An antibody Fv against a YgjP-like metallopeptidase domain

The binder covers a lysine-rich surface made up of one side of a helix, the loop that follows it and neighbouring strands. The target is a YgjP-like metallopeptidase domain-containing protein from Bacillota. All structures here are computer models, and the effects on binding are predicted by scoring their interfaces, not measured.

Target: MHNYTLIRSKRRTISLRIAQNCDVIVRAPLFCSKITIDKFVADHESWIEKHIKIKKNEPSIEELTKEQIKCLKIKAKKELTEKTRIYSEKIGLYPAYVKITSASRRFGSCTQKNGICYSYRLMLYPEKAIDYVVVHELCHLKHKNHQKPFYDLVKMHMPDYKQRDKLLKTATRIP

Starting design: VH: QVQLQQPGTDLVKPGASVKLSCKASGYNLTNSYIHWVKQRPGQGLEWIGNIQLDTGDTNQNEKFKNKATLTVDKSSSTAYMHLSSLTSEDSAVYYCAIARFTLLYWGQGTTLTVSS VL: DIVMTQSQKFMSTSVGDRVSVTCKASQNIDDLVAWYQQKPGQSPKALIYSVDLRESGVPDRFTGSGSGTDFTLTISDVQSEDLTEYFCEQIDDDSVTFGGGTKLEIK

A model of the two together, with the target as the first chain:
């Protein structure tokens, strides 16, 4: 039987989640009995074991404080906007805007209306990887997909893009 | 350097139509939008809409959907704004502009006077 | 629709003073705010974008601040050429919206 962290709140249901550090987190109604909660966790033990195994096989993600996130957002806004401006002039493609987001699954995106968004998490990676994401999103101003013409455009402006992409997938973050 | 050329003035009668032009020149105009902005005498700036030079794709302020029609001739990098059913309320300076994070490059504006 | 309100149409100031022009959005607009200067008979000139990032060639005495719905353009050590009109602006995917403008005048 797994140890779990219990969080009581204004809710009608019991929920079960596996955190990134593999902690079992249970959210329950304020007046739900401990016996009922323990039975719920016990009834879901195979689900818990399966999802702990899934989480252990994922790459480790460092937890960030509110103040660390705030500092990263300020850094991202300044540096990513400036890099986008520099590469825009080199490539000749100009976004409608640059916005900093809290996205965890993507480092960047380009809207259909040519807005570019970057996750503040991008600032934790080597500069060569950051520059690749910037060029990648700028190339989406011309090609809204990942077909061959898109990558031909990326390669034209950044021939080593495959090496830089690997840094996003394998490199340790730089503080 | 990016430059936008607009005619200086136009005088038209109420009820008529007019076609205002904005010719873009310079480097890196690919995927650029031409924005149109209205300014009545002594008043503020009012965005009309924009059009992409390469595709003709538009975004337009709902207030102007029945007043202004935006078109482009991409071979000459010229944007056009057609204003219909003119009234004295349409007398204004009309600017075109290209965005580089801000509306950075502006034409000198066309002063449109609607008078009988 | 997003409305950008500059509640002061006119402000009096003196050369050498510090003055703040305010702009209020009707809803949260993230950091997609710009400021423009317009002299009589001239086209607008971009000063500030993304709330606090200065355009190239804009003097350091122009600074931007704010978040959420409340934004400010501050001019420190006002010069005589600064006594003109200022507009805030918001951009999103579909539209551009200007504030009504604030004219700075000699006191």
């Amino acid at each position: 039987m797994h140890n779990y962290t219990l969080i009581r709140s204004k809710r009608r249901t019991i929920s079960l989640r596996i955190a990134q550090n593999c902690d079992v987190i249970v959210r329950a109604p304020l007046f739900c009995s401990k016996i009922t909660i323990d039975k719920f966790v016990a009834d879901h033990e195979s689900w818990i074991e399966k999802h702990i195994k899934i989480k252990k096989n994922e790459p480790s993600i460092e937890e960030l404080t509110k103040e660390q996130i705030k500092c990263l957002k300020i850094k991202a806004k300044k540096e990513l906007t400036e890099k986008t401006r520099i590469y825009s002039e080199k490539i000749g493609l100009y976004p409608a805007y640059v916005k900093i987001t809290s996205a965890s699954r993507r480092f960047g995106s380009c809207t259909q209306k040519n807005g570019i968004c970057y996750s503040y998490r991008l600032m934790l990676y080597p500069e060569k990887a950051i520059d690749y994401v910037v060029v990648h999103e700028l190339c989406h101003l011309k090609h809204k997909n990942h077909q061959k013409p898109f990558y031909d455009l990326v390669k034209m402006h950044m021939p080593d893009y495959k090496q830089r992409d690997k840094l996003l997938k394998t490199a340790t973050r730089i503080p | 350097q990016v430059q936008l050329q607009q005619p200086g003035t136009d005088l038209v009668k109420p009820g008529a139509s007019v076609k205002l032009s904005c010719k873009a020149s310079g480097y890196n105009l690919t995927n650029s939008y031409i924005h149109w902005v209205k300014q009545r005498p002594g008043q503020g700036l009012e965005w009309i809409g924009n059009i992409q030079l390469d595709t003709g794709d538009t975004n337009q302020n709902e207030k102007f959907k029945n007043k202004a029609t935006l078109t482009v001739d991409k071979s000459s990098s010229t944007a056009y704004m057609h204003l219909s059913s003119l009234t004295s309320e349409d007398s204004a300076v009309y600017y075109c502009a290209i965005a580089r994070f801000t509306l950075l490059y502006w034409g000198q504006g066309t002063t449109l006077t609607v008078s009988s | 629709d997003i409305v950008m309100t500059q509640s002061q149409k006119f402000m009096s100031t003196s050369v050498g003073d510090r003055v703040s022009v305010t702009c209020k959005a009707s809803q949260n607009i993230d950091d997609l705010v710009a400021w423009y200067q317009q002299k009589p008979g001239q086209s607008p000139k971009a000063l500030i974008y993304s709330v606090d990032l200065r355009e190239s060639g804009v003097p350091d005495r122009f600074t931007g601040s704010g978040s959420g719905t409340d934004f400010t353009l501050t001019i420190s050590d006002v010069q005589s050429e600064d006594l003109t009109e200022y507009f805030c602006e918001q951009i999103d995917d579909d539209s551009v919206t200007f504030g009504g403008g604030t004219k700075l005048e000699i006191k």

Binder residues are marked HC (heavy chain) or LC (light chain), and unmarked residues belong to the target. Numbering is sequential along each chain and follows no antibody scheme. Each mutant is made from, and compared with, the working design: the best so far, initially the starting design.

1. LC aspartate 92 to methionine changes a CDR-L3 residue that only grazes Tyr97. Predicted affinity stays about the same, and the mutation is not kept. Methionine finds no lasting contact with the target, so a hydrophobic side chain seems to have little to gain here.

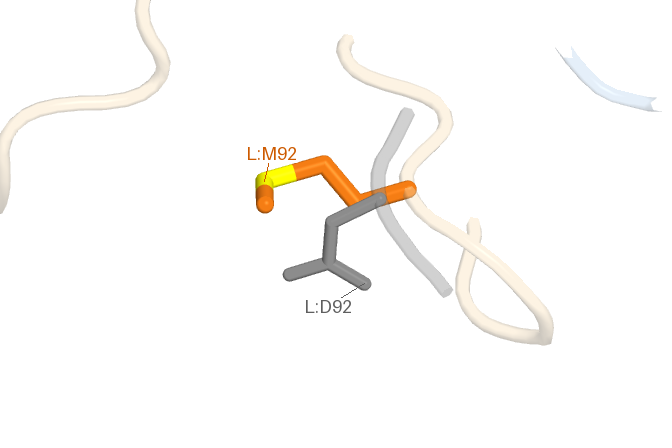
LC aspartate 92 to methionine, with the old side chain gray and the new one orange; target residues, blue in these close-ups, are too distant to appear. Only one of the repeated predictions is pictured each time, with dashes for its possible hydrogen bonds; the text follows the consensus of the predictions, so the two can differ.

2. HC arginine 100 to lysine is paired with LC leucine 53 to tryptophan. The arginine, in CDR-H3, rests against Tyr94, and the leucine, in CDR-L2, against Thr81. Predicted affinity decreases sharply. The mutant cannot be placed reliably on the target, so its contacts are unknown. Losing arginine's flat end group or crowding the helix with tryptophan could be responsible.

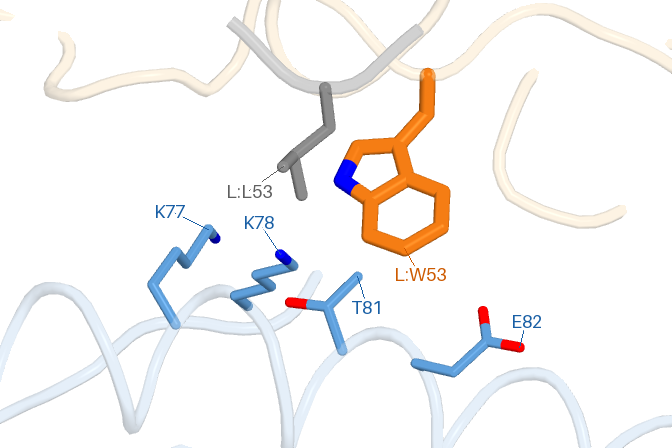
LC leucine 53 to tryptophan, with Lys77, Lys78, Thr81 and Glu82.

3. LC aspartate 92 to asparagine returns to the position that grazes Tyr97. Predicted affinity increases, and this mutant becomes the working design. Asparagine is just as peripheral, but its neighbour LC Asp93 gains a hydrogen bond to Thr111, while LC Asp94 loses its salt bridge to Lys113. Since methionine also removes the charge and brings no benefit, the small polar amide may act by adjusting the loop.

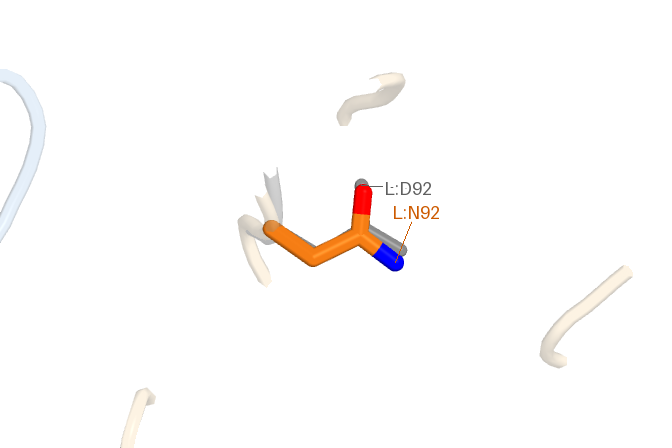
LC aspartate 92 to asparagine, with no target residue near enough to draw.

4. LC leucine 53 to phenylalanine enlarges the side chain lying against Thr81. There is little change in predicted affinity, so leucine stays. The ring reaches Lys77 and Lys78 as well as Thr81, but HC Phe101 and LC Tyr49 lose touch with that threonine. The gains and losses probably cancel.

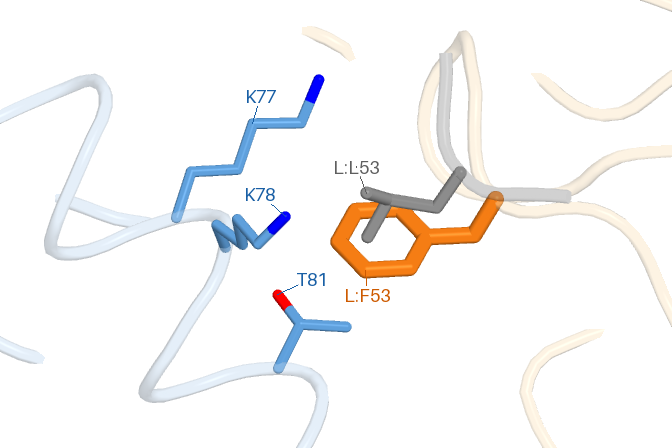
LC leucine 53 to phenylalanine, beside Lys77, Lys78 and Thr81.

5. HC asparagine 31 to tyrosine comes with HC glutamine 52 to tyrosine. The asparagine, in CDR-H1, touches Leu93; the glutamine, in CDR-H2, has no persistent contact. The pair increases predicted affinity, and both mutations enter the working design. HC Tyr31 lies against Leu93 and Lys142, and HC Tyr52 brushes Asn114 and Leu141. HC Tyr33 gains a hydrogen bond to the Lys113 backbone, the HC Arg100 backbone bonds to Arg85, and the LC Asp94 salt bridge returns. The larger rings plausibly cover more nonpolar surface, though their individual shares are unknown.

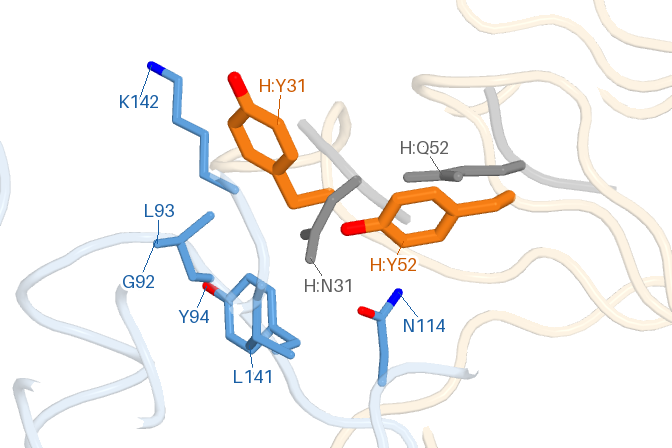
HC asparagine 31 and glutamine 52, each to tyrosine, with Leu93, Asn114, Leu141 and Lys142.

6. HC tyrosine 33 to tryptophan is combined with LC isoleucine 91 to methionine. The tyrosine hydrogen-bonds to Asn114 and the Lys113 backbone, while the isoleucine, in CDR-L3, lightly touches Ala96 and Tyr97. A large decrease in predicted affinity follows. Tryptophan only skims Asn114, and methionine only Ala96. The bonds from HC Arg100 to Arg85 and LC Asp93 to Thr111 also disappear, suggesting a disturbance beyond the mutated sites.

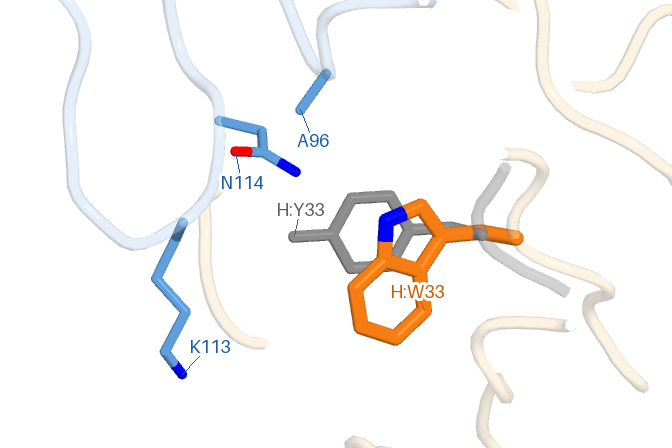
HC tyrosine 33 to tryptophan, with Ala96, Lys113 and Asn114.

7. HC asparagine 59 to aspartate accompanies LC leucine 32 to phenylalanine. The asparagine, in CDR-H2, hydrogen-bonds to Lys113, and the leucine, in CDR-L1, sits against Tyr97. Predicted affinity decreases steeply, and modelling yields no trustworthy complex. Aspartate could in principle pair with lysine and phenylalanine stack with tyrosine, but there are no reliable contacts to show which mutation causes the loss.

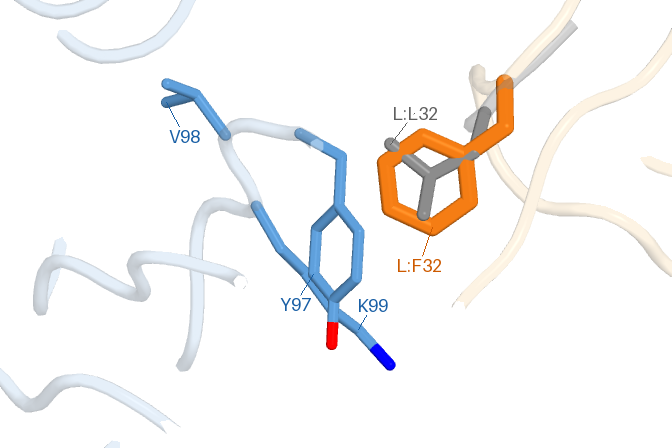
LC leucine 32 to phenylalanine, near Tyr97, Val98 and Lys99.

8. LC aspartate 30 to tyrosine and LC aspartate 93 to phenylalanine replace two acids with rings. The first, in CDR-L1, forms a salt bridge with Lys99; the second hydrogen-bonds to Tyr97 and Thr111 and lies against Tyr97 and Lys113. The mutant shows a large decrease in predicted affinity. The rings still touch Lys99, Tyr97 and Lys113, but the salt bridge and hydrogen bonds are gone. Bulk seems a poor substitute for polar pairing on this basic surface.

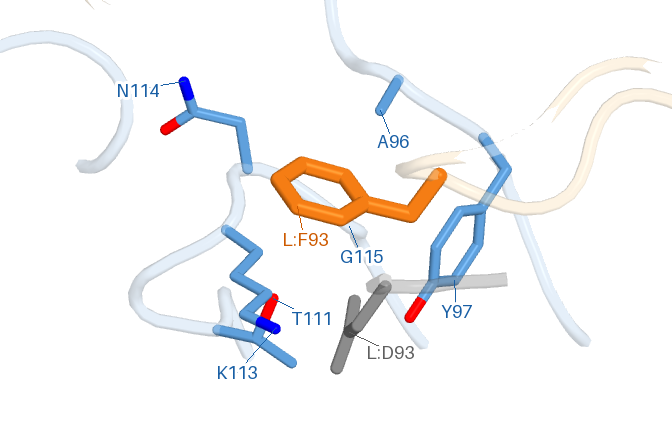
LC aspartate 93 to phenylalanine, with Tyr97, Thr111 and Lys113.

9. LC aspartate 30 to leucine is made with LC serine 50 to aspartate. The original aspartate pairs with Lys99, and the serine, in CDR-L2, bonds through its backbone to Lys77. Predicted affinity again decreases greatly, with no dependable binding arrangement. Leucine cannot pair with a charge, and the new acid may repel nearby LC Asp52, but neither explanation can be checked against contacts.

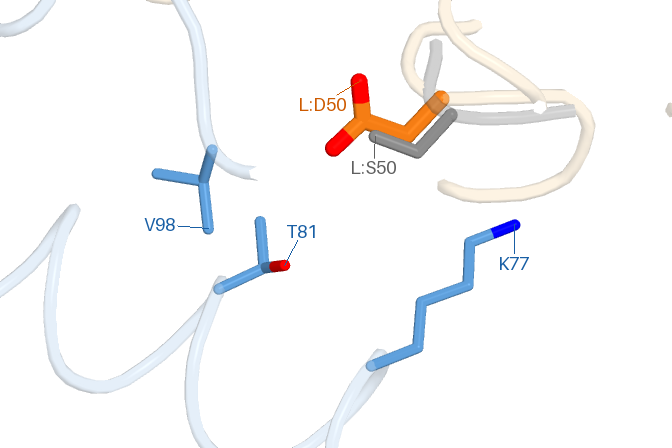
LC serine 50 to aspartate, with Lys77, Thr81 and Val98.

10. HC tyrosine 52 to serine and LC aspartate 93 to serine shrink two side chains. The tyrosine brushes Asn114 and Leu141, and the aspartate engages Tyr97, Thr111 and Lys113. Together they decrease predicted affinity. HC Ser52 has no steady partner, LC Ser93 keeps only Lys113, and HC Tyr33 and HC Asn59 lose their hydrogen bonds to the target. The serines are probably too short to support this polar network.

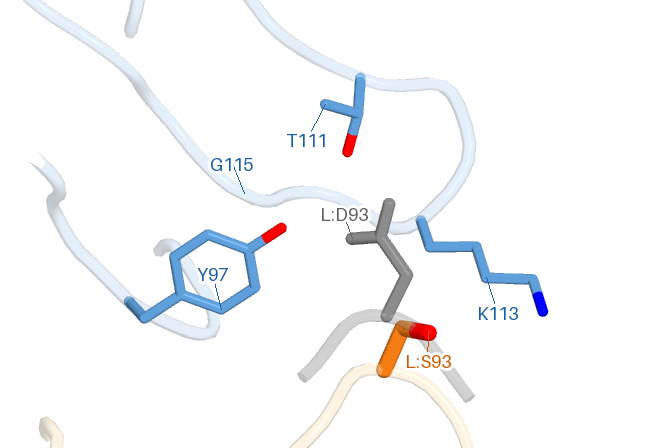
LC aspartate 93 to serine, with Tyr97, Thr111, Lys113 and Gly115.

11. HC phenylalanine 101 to tyrosine is paired with LC serine 50 to alanine. The phenylalanine, in CDR-H3, nestles among Thr81, Thr84, Arg85, Pro95 and Val98; the serine's backbone bonds to Lys77. Predicted affinity decreases. Alanine preserves that bond, whereas tyrosine leaves Thr81, Thr84 and Val98 to lie against Arg85, Ser88 and Pro95, bonding backbone to backbone with the proline. The added hydroxyl may fit poorly between helix and loop, although alanine could also contribute.

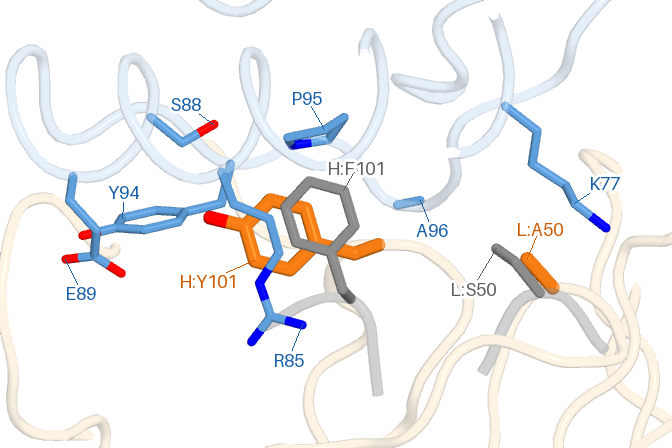
HC phenylalanine 101 to tyrosine and LC serine 50 to alanine, with Lys77, Arg85, Ser88 and Pro95.

12. HC tyrosine 31 to phenylalanine comes with LC leucine 53 to aspartate. The tyrosine covers Leu93 and Lys142, and the leucine meets Thr81. The decrease in predicted affinity is large. Phenylalanine keeps the tyrosine's contacts, while aspartate trades Thr81 for a salt bridge to Lys77, and HC Phe101 loses Thr81 too. Lys77 already pairs with LC Asp52, so another acid may not repay the lost packing, though the mutations are not tested separately.

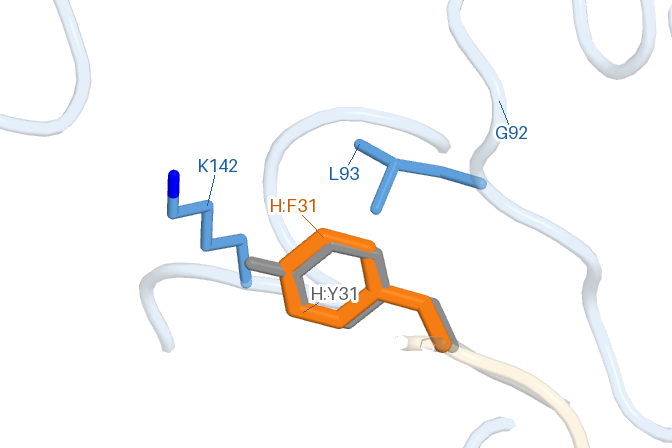
HC tyrosine 31 to phenylalanine, with Gly92, Leu93 and Lys142.

13. HC tyrosine 33 to tryptophan, made alone, replaces the residue bonded to Asn114 and the Lys113 backbone. Predicted affinity decreases, though less than in mutant 6. Tryptophan makes only glancing contact with Asn114, and HC Arg100 loses its bond to Arg85. The cost most likely comes from giving up the tyrosine's hydrogen bonds.

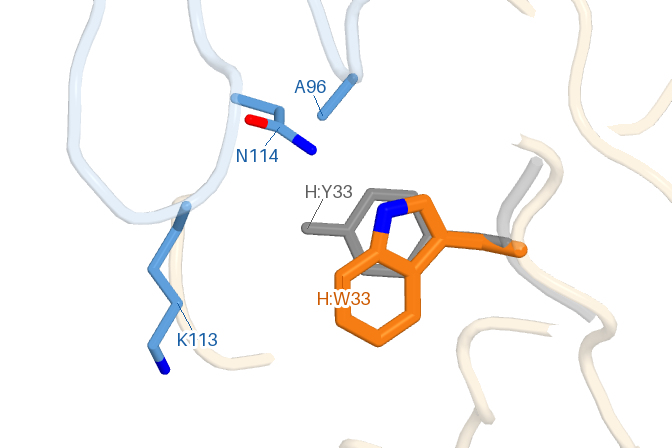
HC tyrosine 33 to tryptophan, beside Ala96, Lys113 and Asn114.

14. LC isoleucine 91 to methionine, also alone, alters the light contact with Ala96 and Tyr97. This too decreases predicted affinity, so each half of mutant 6 is unfavourable by itself. Methionine just reaches Ala96, and HC Tyr33 and HC Arg100 lose their hydrogen bonds to the target. Branched isoleucine may help hold the heavy-chain loops in position.

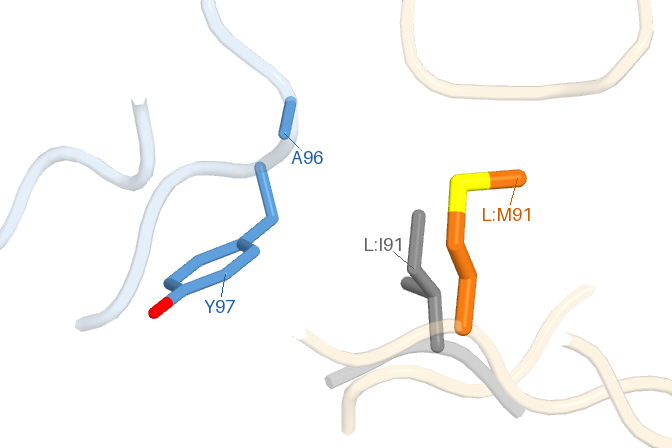
LC isoleucine 91 to methionine, with Ala96 and Tyr97.

15. HC phenylalanine 101 to tryptophan is combined with LC glutamate 55 to methionine. The phenylalanine sits between the helix and Pro95, and the glutamate, in CDR-L2, forms a salt bridge with Arg85. Predicted affinity decreases heavily. Methionine has no stable contact. Tryptophan leaves Thr81, Thr84 and Val98, lying against Arg85, Ser88, Tyr94 and Pro95, and CDR-H3 gains backbone bonds to Pro95 and Ala96. These apparently cannot offset the displaced ring, the lost salt bridge, or both.

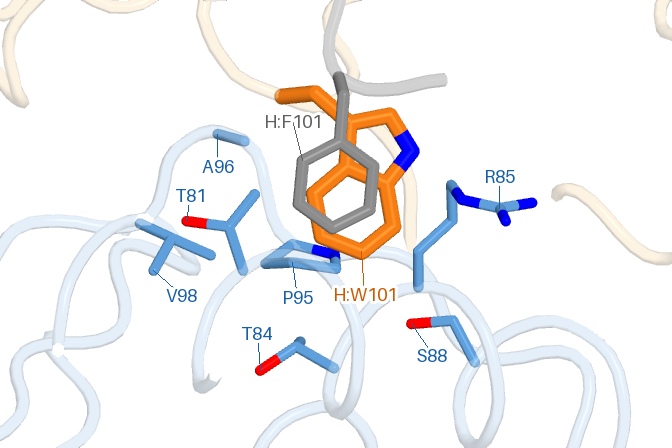
HC phenylalanine 101 to tryptophan, with Thr84, Arg85, Ser88, Pro95 and Ala96.

16. HC threonine 102 to glycine accompanies LC aspartate 30 to asparagine. The threonine, in CDR-H3, has no consistent target contact, and the aspartate forms the salt bridge with Lys99. Predicted affinity increases, and both mutations join the working design. Glycine bonds backbone to backbone with Ala96, while asparagine touches Lys99 without a salt bridge. HC Asn28 shifts from Tyr94 toward Gly92, the HC Tyr31 backbone bonds to Asn114, and HC Tyr33 now leans on Lys113 instead of bonding to it. Glycine may let CDR-H3 settle closer, but neither mutation can be credited alone.

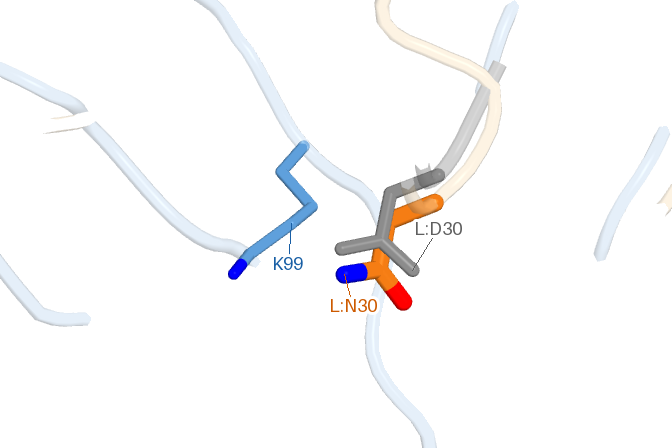
LC aspartate 30 to asparagine, next to Lys99.

17. HC tyrosine 33 to tryptophan is made in this new setting, where the tyrosine simply leans on Lys113. Predicted affinity is essentially unchanged, and tyrosine is retained. Tryptophan makes the same contact. Unlike in mutant 13, there are no tyrosine hydrogen bonds to lose, which probably explains the tolerance.

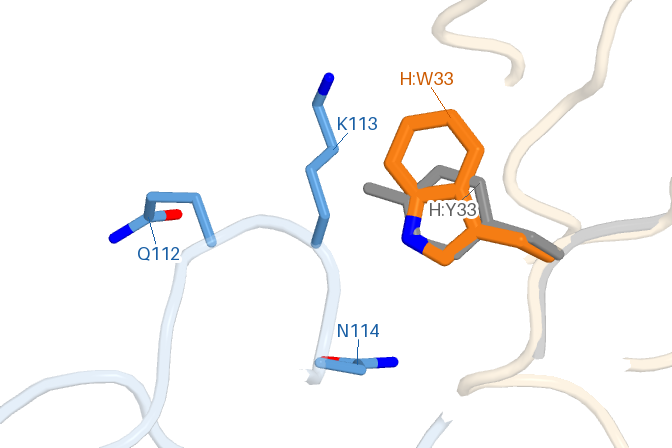
HC tyrosine 33 to tryptophan, with Gln112, Lys113 and Asn114.

The best design overall is mutant 16, with a confidently modelled interface and a large increase in predicted affinity over the start. It carries HC Tyr31, HC Tyr52, HC Gly102, LC Asn30 and LC Asn92.

Final design: VH: QVQLQQPGTDLVKPGASVKLSCKASGYNLTYSYIHWVKQRPGQGLEWIGNIYLDTGDTNQNEKFKNKATLTVDKSSSTAYMHLSSLTSEDSAVYYCAIARFGLLYWGQGTTLTVSS VL: DIVMTQSQKFMSTSVGDRVSVTCKASQNINDLVAWYQQKPGQSPKALIYSVDLRESGVPDRFTGSGSGTDFTLTISDVQSEDLTEYFCEQINDDSVTFGGGTKLEIK

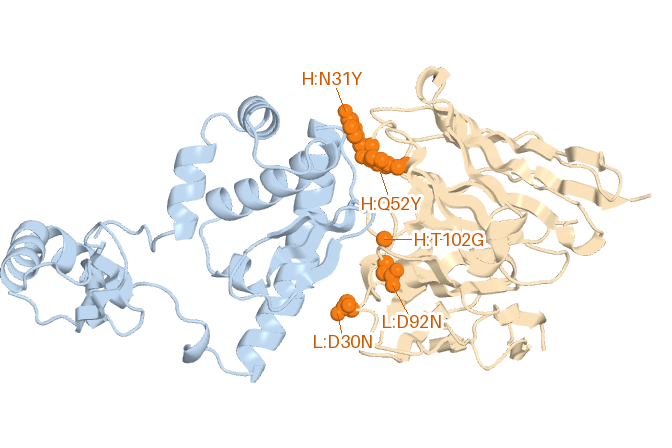
The whole final complex, with the target pale blue, the binder pale orange and side chains that differ from the start as orange spheres.

The predictions favour a nonpolar centre surrounded by polar partners. HC Phe101 lies among Thr84, Arg85, Ser88, Tyr94 and Pro95, and its backbone and that of HC Gly102 pair with the target loop at Pro95 and Ala96. The favoured design also places an aromatic HC Tyr31 over Leu93 and Lys142, HC Arg100 against Tyr94, LC Leu32 against Tyr97 and a nonpolar LC Leu53 against Thr81. Around them, LC Asp52 and LC Glu55 balance Lys77 and Arg85, while LC Asp93 and HC Asn59 hydrogen-bond to Tyr97, Thr111 and Lys113. A small polar side chain suits LC 92 and suffices at LC 30, beside Lys99.

The predictions argue against methionine at LC 91, and against tryptophan at HC 33 when tyrosine is hydrogen-bonding there. With less certainty, because the evidence comes from paired mutations, they also disfavour enlarging HC Phe101, replacing the interface acids with hydrophobic residues, and adding acids merely because a lysine is near.